Side-chain swaps in a nanobody against a heme-binding protein

The target is a heme-binding protein, with this sequence: MAISLDEANKIVAGAIAKANELNIKINVAVVDAGGRLLAFNRMDGAIWGGAYGSQGKAVASAAFGRSSGELQERSESPIMKGILSAEGGHGIPSQGGLPVRRNGVVDGAVGVGGGTSQEDEDCSAAGIATIS

The starting nanobody, numbered sequentially like the target rather than by an antibody scheme: EVQLVESGGGLVQPGGSLRLSCAASGFTGRIYYMAWFRQAPGKEREFVAESQLSYITFYGASVVGRFTMSRDDSKNTVYLQMNSLRAEDTAVYYCAAEGGSSLSPEYDYWGQGTLVTVSS

The two are predicted to dock like this:
């Protein structure tokens, strides 16, 4: 089932709620299964470079159906570099993104930037939990 | 060697409950995704539930509201609490986990399965 706008907005709100709990400032992006943007918010005080980081982590997660943290260990491999280059360089295989997987199907992904790598992933997970 | 071992299957009356367990061993890193699948005789394997990290769970439409999946990361164990069981829930239940070595999303590891029979 595709991620609706209502679901994407819930994910964004949940990620930001977690960021507030952690006392960090984030960018959060939600993309569909094709890696196209559904929703995005940047918190006041978050670094604007994170707009690209959060979206890139989401794109990578959607493209591979895996967390961008799992991809990070292979980010320097020829196949990873080749795929991301062929995709257009938008995917960022760095921890902080998670696929939205439902019934074994990747319906999209969430990406977060602004905290530590683990904090970013925690925010993404908290966002997804709002629609589980 | 990575292993998944299911337990807790058995015979139960309609309306009853069972709790399945799946213990994971031999993993060297975090296990992001663990899932339950089931297969009835002559049918294709059916998705039941997936636990993503410790906090995110999704359910198949046929079991939502009746089954609850939970996870104990300290023991690398997932559970499936099956309530309000029906004859249609009769199947071999399989535990699966994603190993993370492939670039594609797939469950790399599968248990041997545990049989659940729901009959009066």
């Amino acid at each position: 089932m595709a991620i609706s706008l209502d679901e994407a907005n819930k994910i964004v709100a949940g990620a930001i709620a977690k960021a507030n709990e952690l006392n960090i400032k984030i960018n959060v992006a939600v993309v569909d299964a094709g890696g196209r943007l559904l929703a995005f918010n940047r918190m006041d005080g978050a670094i604007w470079g994170g707009a690209y980081g959060s979206q890139g982590k989401a794109v990578a997660s959607a493209a591979f159906g895996r967390s961008s943290g799992e991809l990070q260990e292979r980010s320097e491999s020829p196949i990873m570099k080749g795929i991301l280059s062929a995709e257009g360089g938008h995917g960022i295989p760095s921890q902080g993104g998670l696929p939205v997987r439902r019934n074994g199907v990747v319906d999209g992904a969430v990406g977060v930037g602004g905290g530590t790598s683990q904090e970013d992933e925690d925010c993404s997970a908290a966002g997804i939990a709002t629609i589980s | 060697e990575v292993q998944l071992v299911e337990s807790g299957g058995g015979l139960v009356q309609p309306g009853g409950s069972l709790r399945l367990s799946c213990a994971a061993s031999g993993f060297t890193g975090r296990i992001y995704y663990m899932a339950w699948f089931r297969q009835a005789p002559g049918k294709e394997r059916e998705f039941v539930a997936e636990s993503q990290l410790s906090y995110i769970t999704f359910y198949g439409a046929s079991v939502v509201g009746r089954f609850t999946m939970s996870r104990d990361d300290s023991k690398n164990t997932v559970y499936l609490q099956m309530n309000s069981l029906r004859a249609e829930d009769t199947a071999v239940y399989y535990c699966a986990a994603e190993g993370g070595s492939s670039l594609s999303p797939e469950y790399d590891y599968w248990g041997q399965g545990t049989l659940v029979t729901v009959s009066s």

All structures and outcomes here were computed, with each effect judged by comparing predicted interfaces rather than by measurement.

The first mutant was Y32→R in the nanobody's CDR1. The tyrosine lay against the target's S67 and E70 and hydrogen-bonded to E121. Computed binding went up, and the swap was kept. The arginine formed salt bridges with E70 and E121, while the binder's R30 lost its own bridge to E121 and Y33 left the target's P99. A positive charge probably suited this acidic patch better than a neutral ring.

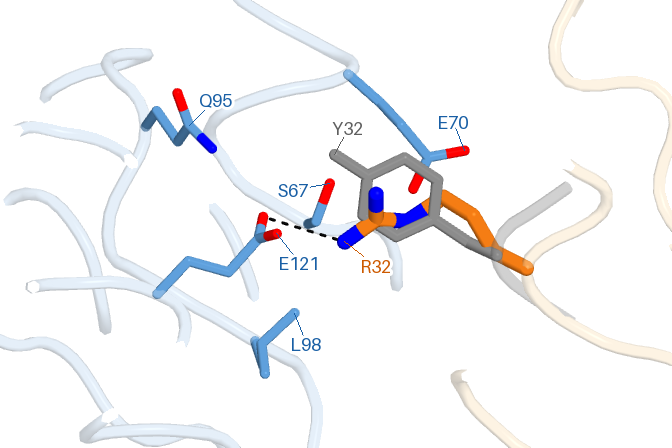
Y32→R near the target's S67, E70 and E121, with the old side chain gray, the new one orange and target residues blue. Here and below, any dashes link polar atoms that lie close in one sampled model; the text follows the consensus of the predictions, so the two can differ.

Next came S101→A in CDR3, where the serine's backbone hydrogen-bonded to the target's R74. Computed binding stayed about level, so the serine remained. Alanine made the same backbone bond, which suggests that the hydroxyl added little.

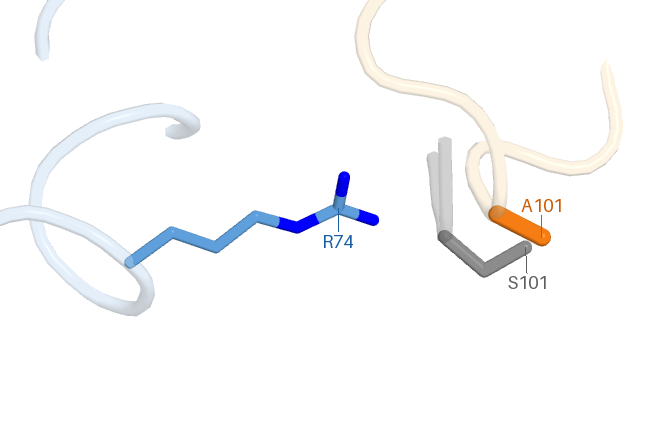
S101→A beside the target's R74.

S104→G changed another CDR3 serine, this one bonded through its backbone to the target's R66. This time computed binding rose, and the glycine joined R32 in the best design so far. The bond to R66 persisted and nothing new appeared, so the contacts did not explain the gain. Glycine may have made the loop's backbone shape easier to adopt.

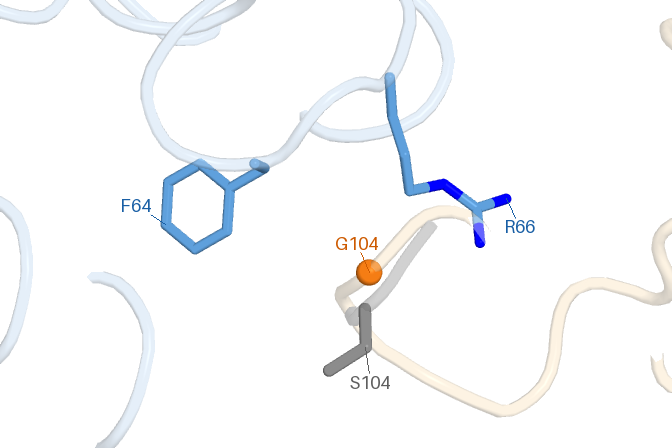
S104→G with the target's F64 and R66.

R32→Y put the tyrosine back, now with G104 present, replacing the arginine that paired with the target's E70 and E121. Computed binding went down sharply, and R32 stayed. The tyrosine touched S67, E70 and E121, hydrogen-bonding to the last, and the binder's R30 recovered its bridge to E121. Among smaller shifts, I56 lost the target's A129. The bridge from R30 apparently could not replace a charge at position 32.

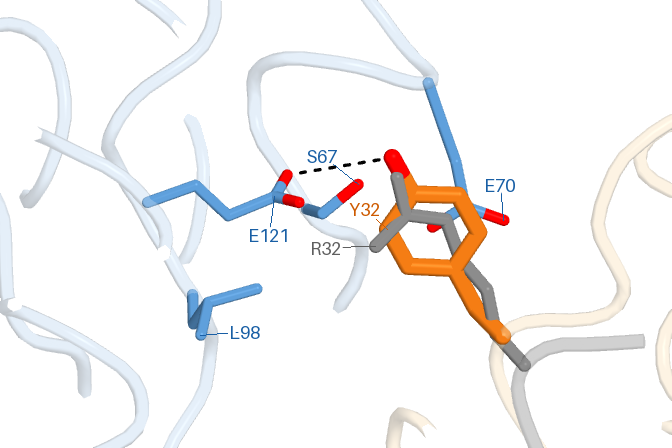
R32→Y among the target's S67, E70, L98 and E121.

In CDR2, L53→P replaced a leucine that rested against the target's L98. The mutant's computed binding went down, and it was set aside. Proline found no lasting partner, and the binder's Y55 came off the target's A125, although CDR3 picked up contacts with R66 and V106. Lost hydrophobic contact or a constrained CDR2 backbone could account for the drop.

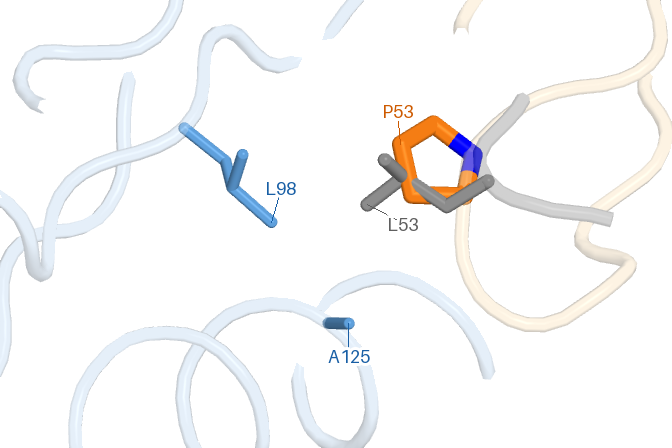
L53→P near the target's L98 and A125.

P105→D put an acid in place of the CDR3 proline that sat against the target's G65. Computed binding fell steeply, and the proline was retained. The prediction gave no reliable placement for this mutant, so there were no new contacts to interpret. One possibility is that the loop needed proline's rigidity.

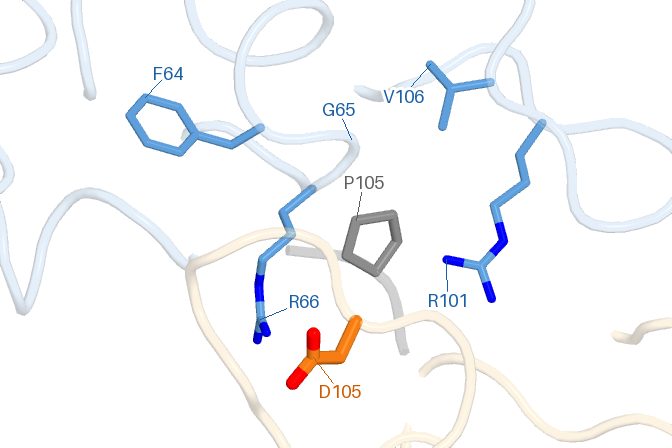
P105→D laid onto the earlier design's pose, with the target's F64, G65, R66, R101 and V106.

P105→R tried the opposite charge at that same spot by the target's G65. The result was a large drop in computed binding, and P105 stayed. The arginine only grazed the target's R66, while the binder's R32 lost E70 and L103 lost I79. Since both charges fared badly, losing the compact ring seemed a likelier cause than the sign of the charge.

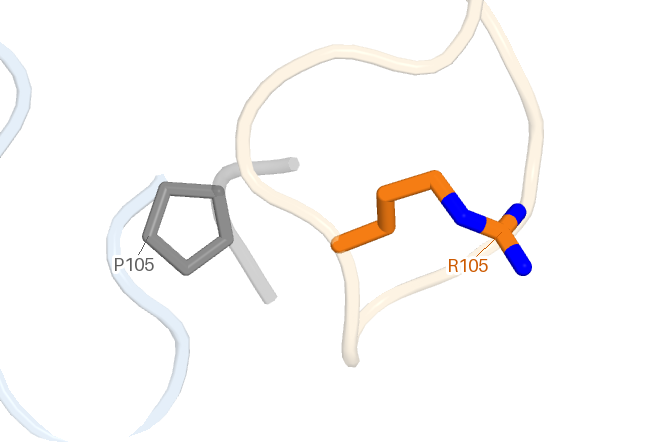
P105→R, with the old binder laid onto the new pose and no target residue near enough to draw.

R32→H offered histidine in place of the arginine bridging the target's E70 and E121. Computed binding went down, so the arginine was kept. Histidine held no consistent contact with the target. Being shorter and mostly uncharged at neutral pH, it presumably lacked both the reach and the charge these glutamates favored.

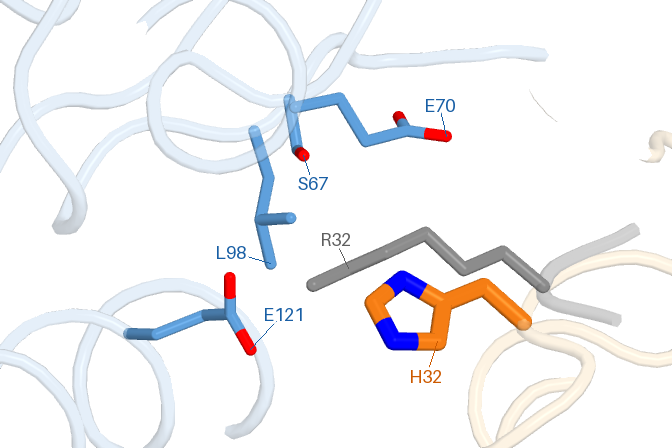
R32→H with the target's S67, E70, L98 and E121.

F58→Q altered a CDR2 phenylalanine that lay against the target's R101, R102, I128, I131 and S132. Computed binding dropped a long way, and the swap was discarded. The mutant could not be placed on the target with any certainty. A flexible, polar amide was probably a poor substitute for a ring covering isoleucines and the hydrocarbon stems of arginines.

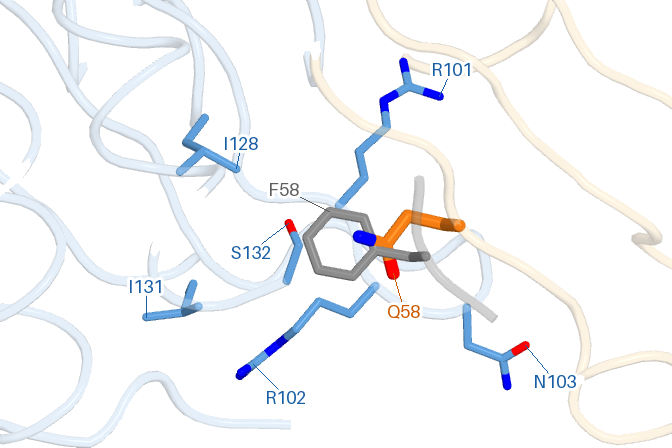
F58→Q with the target's R101, R102, N103, I128, I131 and S132.

E98→I removed a charge from CDR3. The glutamate formed a salt bridge with the target's R101 but also sat near its like-charged E70. Computed binding went up by a wide margin, making this the best design so far. The isoleucine settled against R66, the binder's G104 gained a backbone-to-backbone hydrogen bond with F64, and the backbone of P105 bonded to R101. R32 traded E70 for the target's L98, which L53 let go. Relief of repulsion and a better-seated CDR3 seem to have outweighed the lost salt bridges.

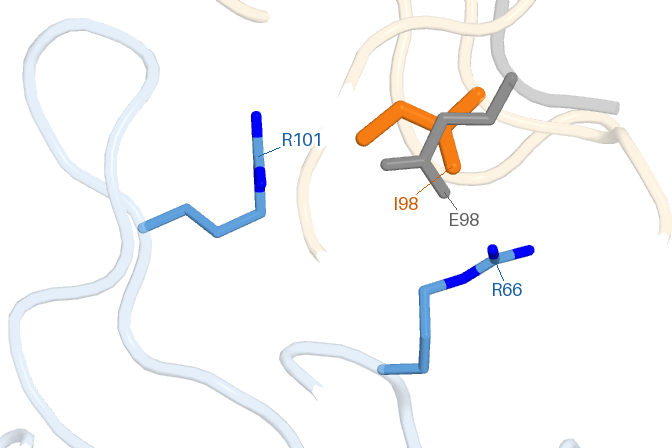
E98→I with the target's R66 and R101.

F58→I tested a branched hydrophobic residue where the ring now touched the target's R102, I128, I131 and S132. That sent computed binding down, and F58 stayed. Isoleucine kept R102 and S132 but missed I128 and I131. The binder's I56 took up I128, and L53 took L98 back from R32. Taken with the glutamine result, this suggested that the site needed a broad side chain as well as a hydrophobic one.

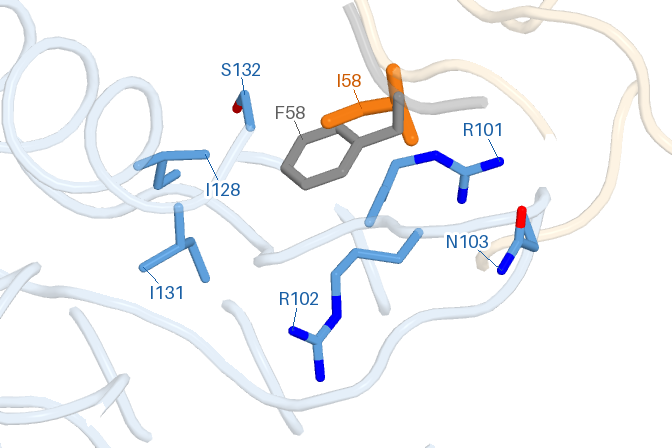
F58→I against the target's R101, R102, N103, I128, I131 and S132.

E50→Q neutralized the CDR2 glutamate that lay along the target's R101 and formed a salt bridge with it. Computed binding went down heavily, and the glutamate was retained. Glutamine still touched R101 and hydrogen-bonded to its backbone, but the binder's Q52 lost its bond to that backbone and G104 lost its bond to F64. New contacts with E70, P99 and I128 did not compensate. With E98 already gone, E50 was probably the charge partner that R101 depended on.

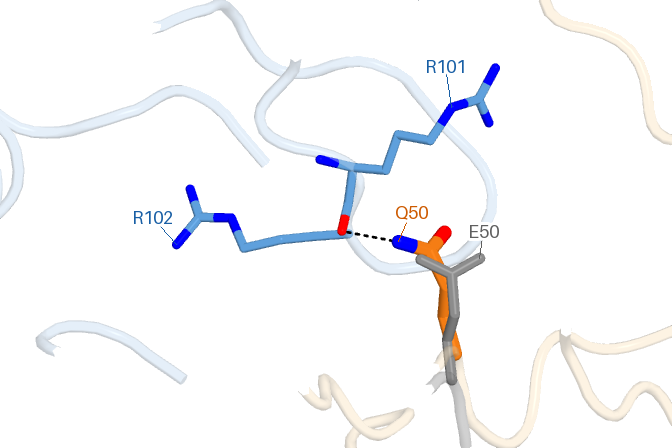
E50→Q beside the target's R101 and R102.

Y59→R changed a CDR2 tyrosine that only brushed the target's N103. Computed binding declined, and the mutant was dropped. Arginine made equally little contact, while the binder's R32 moved from L98 back to E70 and I56 gained I128. The contacts at position 59 offered no explanation.

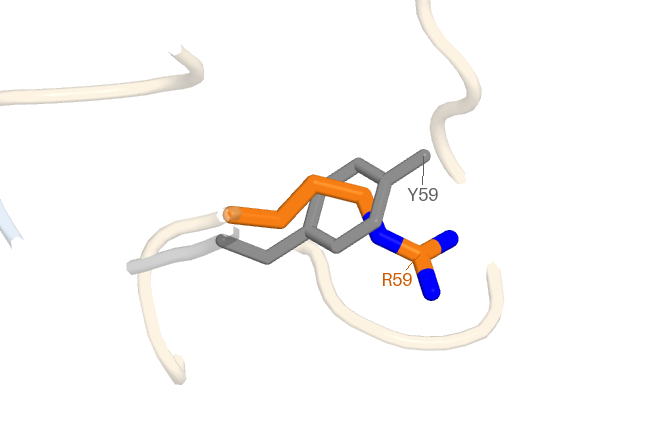
Y59→R, with no target residue near enough to draw.

P105→V put a small, uncharged side chain in place of the proline, whose backbone now bonded to the target's R101. Here computed binding went far down, so P105 remained. Valine touched the target's V106, but the R101 bond disappeared, as did the binder's G104 bond to F64 and R32's contact with L98. Acidic, basic and hydrophobic replacements had all done badly, which pointed to proline's hold on the loop's shape.

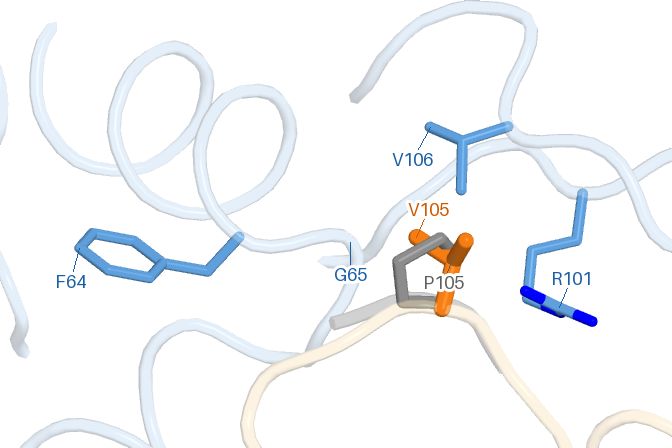
P105→V with the target's F64, G65, R101 and V106.

Y59→G stripped the side chain from the tyrosine at the edge of the target's N103. A steep fall in computed binding followed, and Y59 was kept. Glycine also scarcely met N103, but the binder's Q52 lost its bond to R101, I56 left A125, and R32 shifted from L98 to S67 and E70. The tyrosine may have supported CDR2 from within, a job that arginine would do partly and glycine not at all.

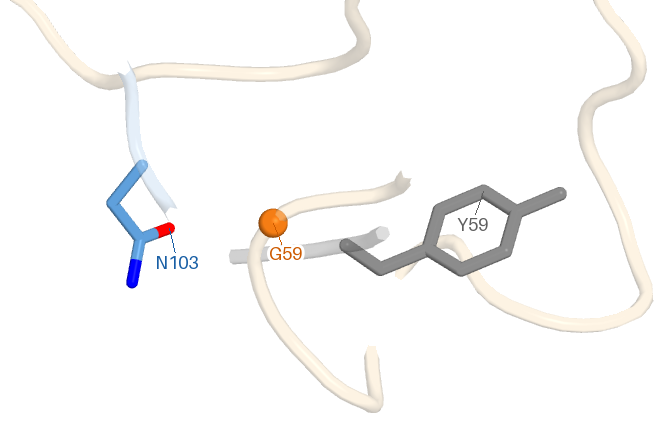
Y59→G near the target's N103.

The best design overall carried Y32→R + S104→G + E98→I. Its computed binding was far above the start's, and its interface was predicted with confidence. Its sequence was: EVQLVESGGGLVQPGGSLRLSCAASGFTGRIRYMAWFRQAPGKEREFVAESQLSYITFYGASVVGRFTMSRDDSKNTVYLQMNSLRAEDTAVYYCAAIGGSSLGPEYDYWGQGTLVTVSS

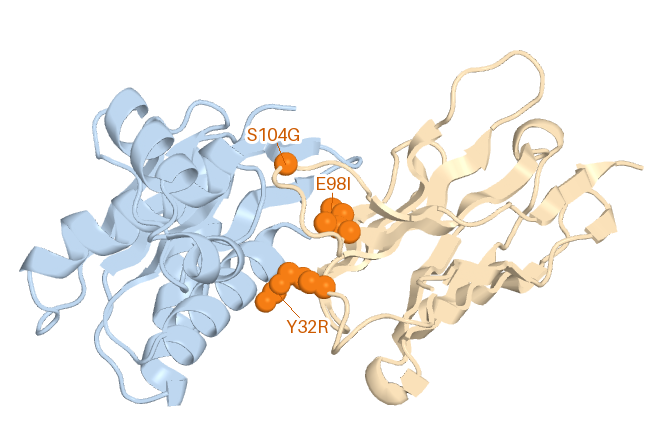
The whole final complex, with the target pale blue, the binder pale orange and the side chains that differ from the start as orange spheres.

For this target, the predictions favored a long positive side chain at binder position 32 to reach the target's E121, and an acid at 50 to pair with R101, backed by Q52. They favored a broad aromatic ring at 58 over the target's R102, I128, I131 and S132, with Y55 and I56 covering the neighboring helix surface. In CDR3 they preferred isoleucine at 98 against the target's R66, glycine at 104 and proline at 105. That loop held the target's F64, R66, R74 and R101 largely through backbone hydrogen bonds, with L103 adding hydrophobic contact, while position 101 accepted serine or alanine.

The things to avoid, by these predictions, were an acid at 98 near the target's E70, neutral residues at 32 or 50, a smaller side chain at 58, and proline at 53. Replacing P105 or Y59 was also disfavored, even though Y59 hardly met the target.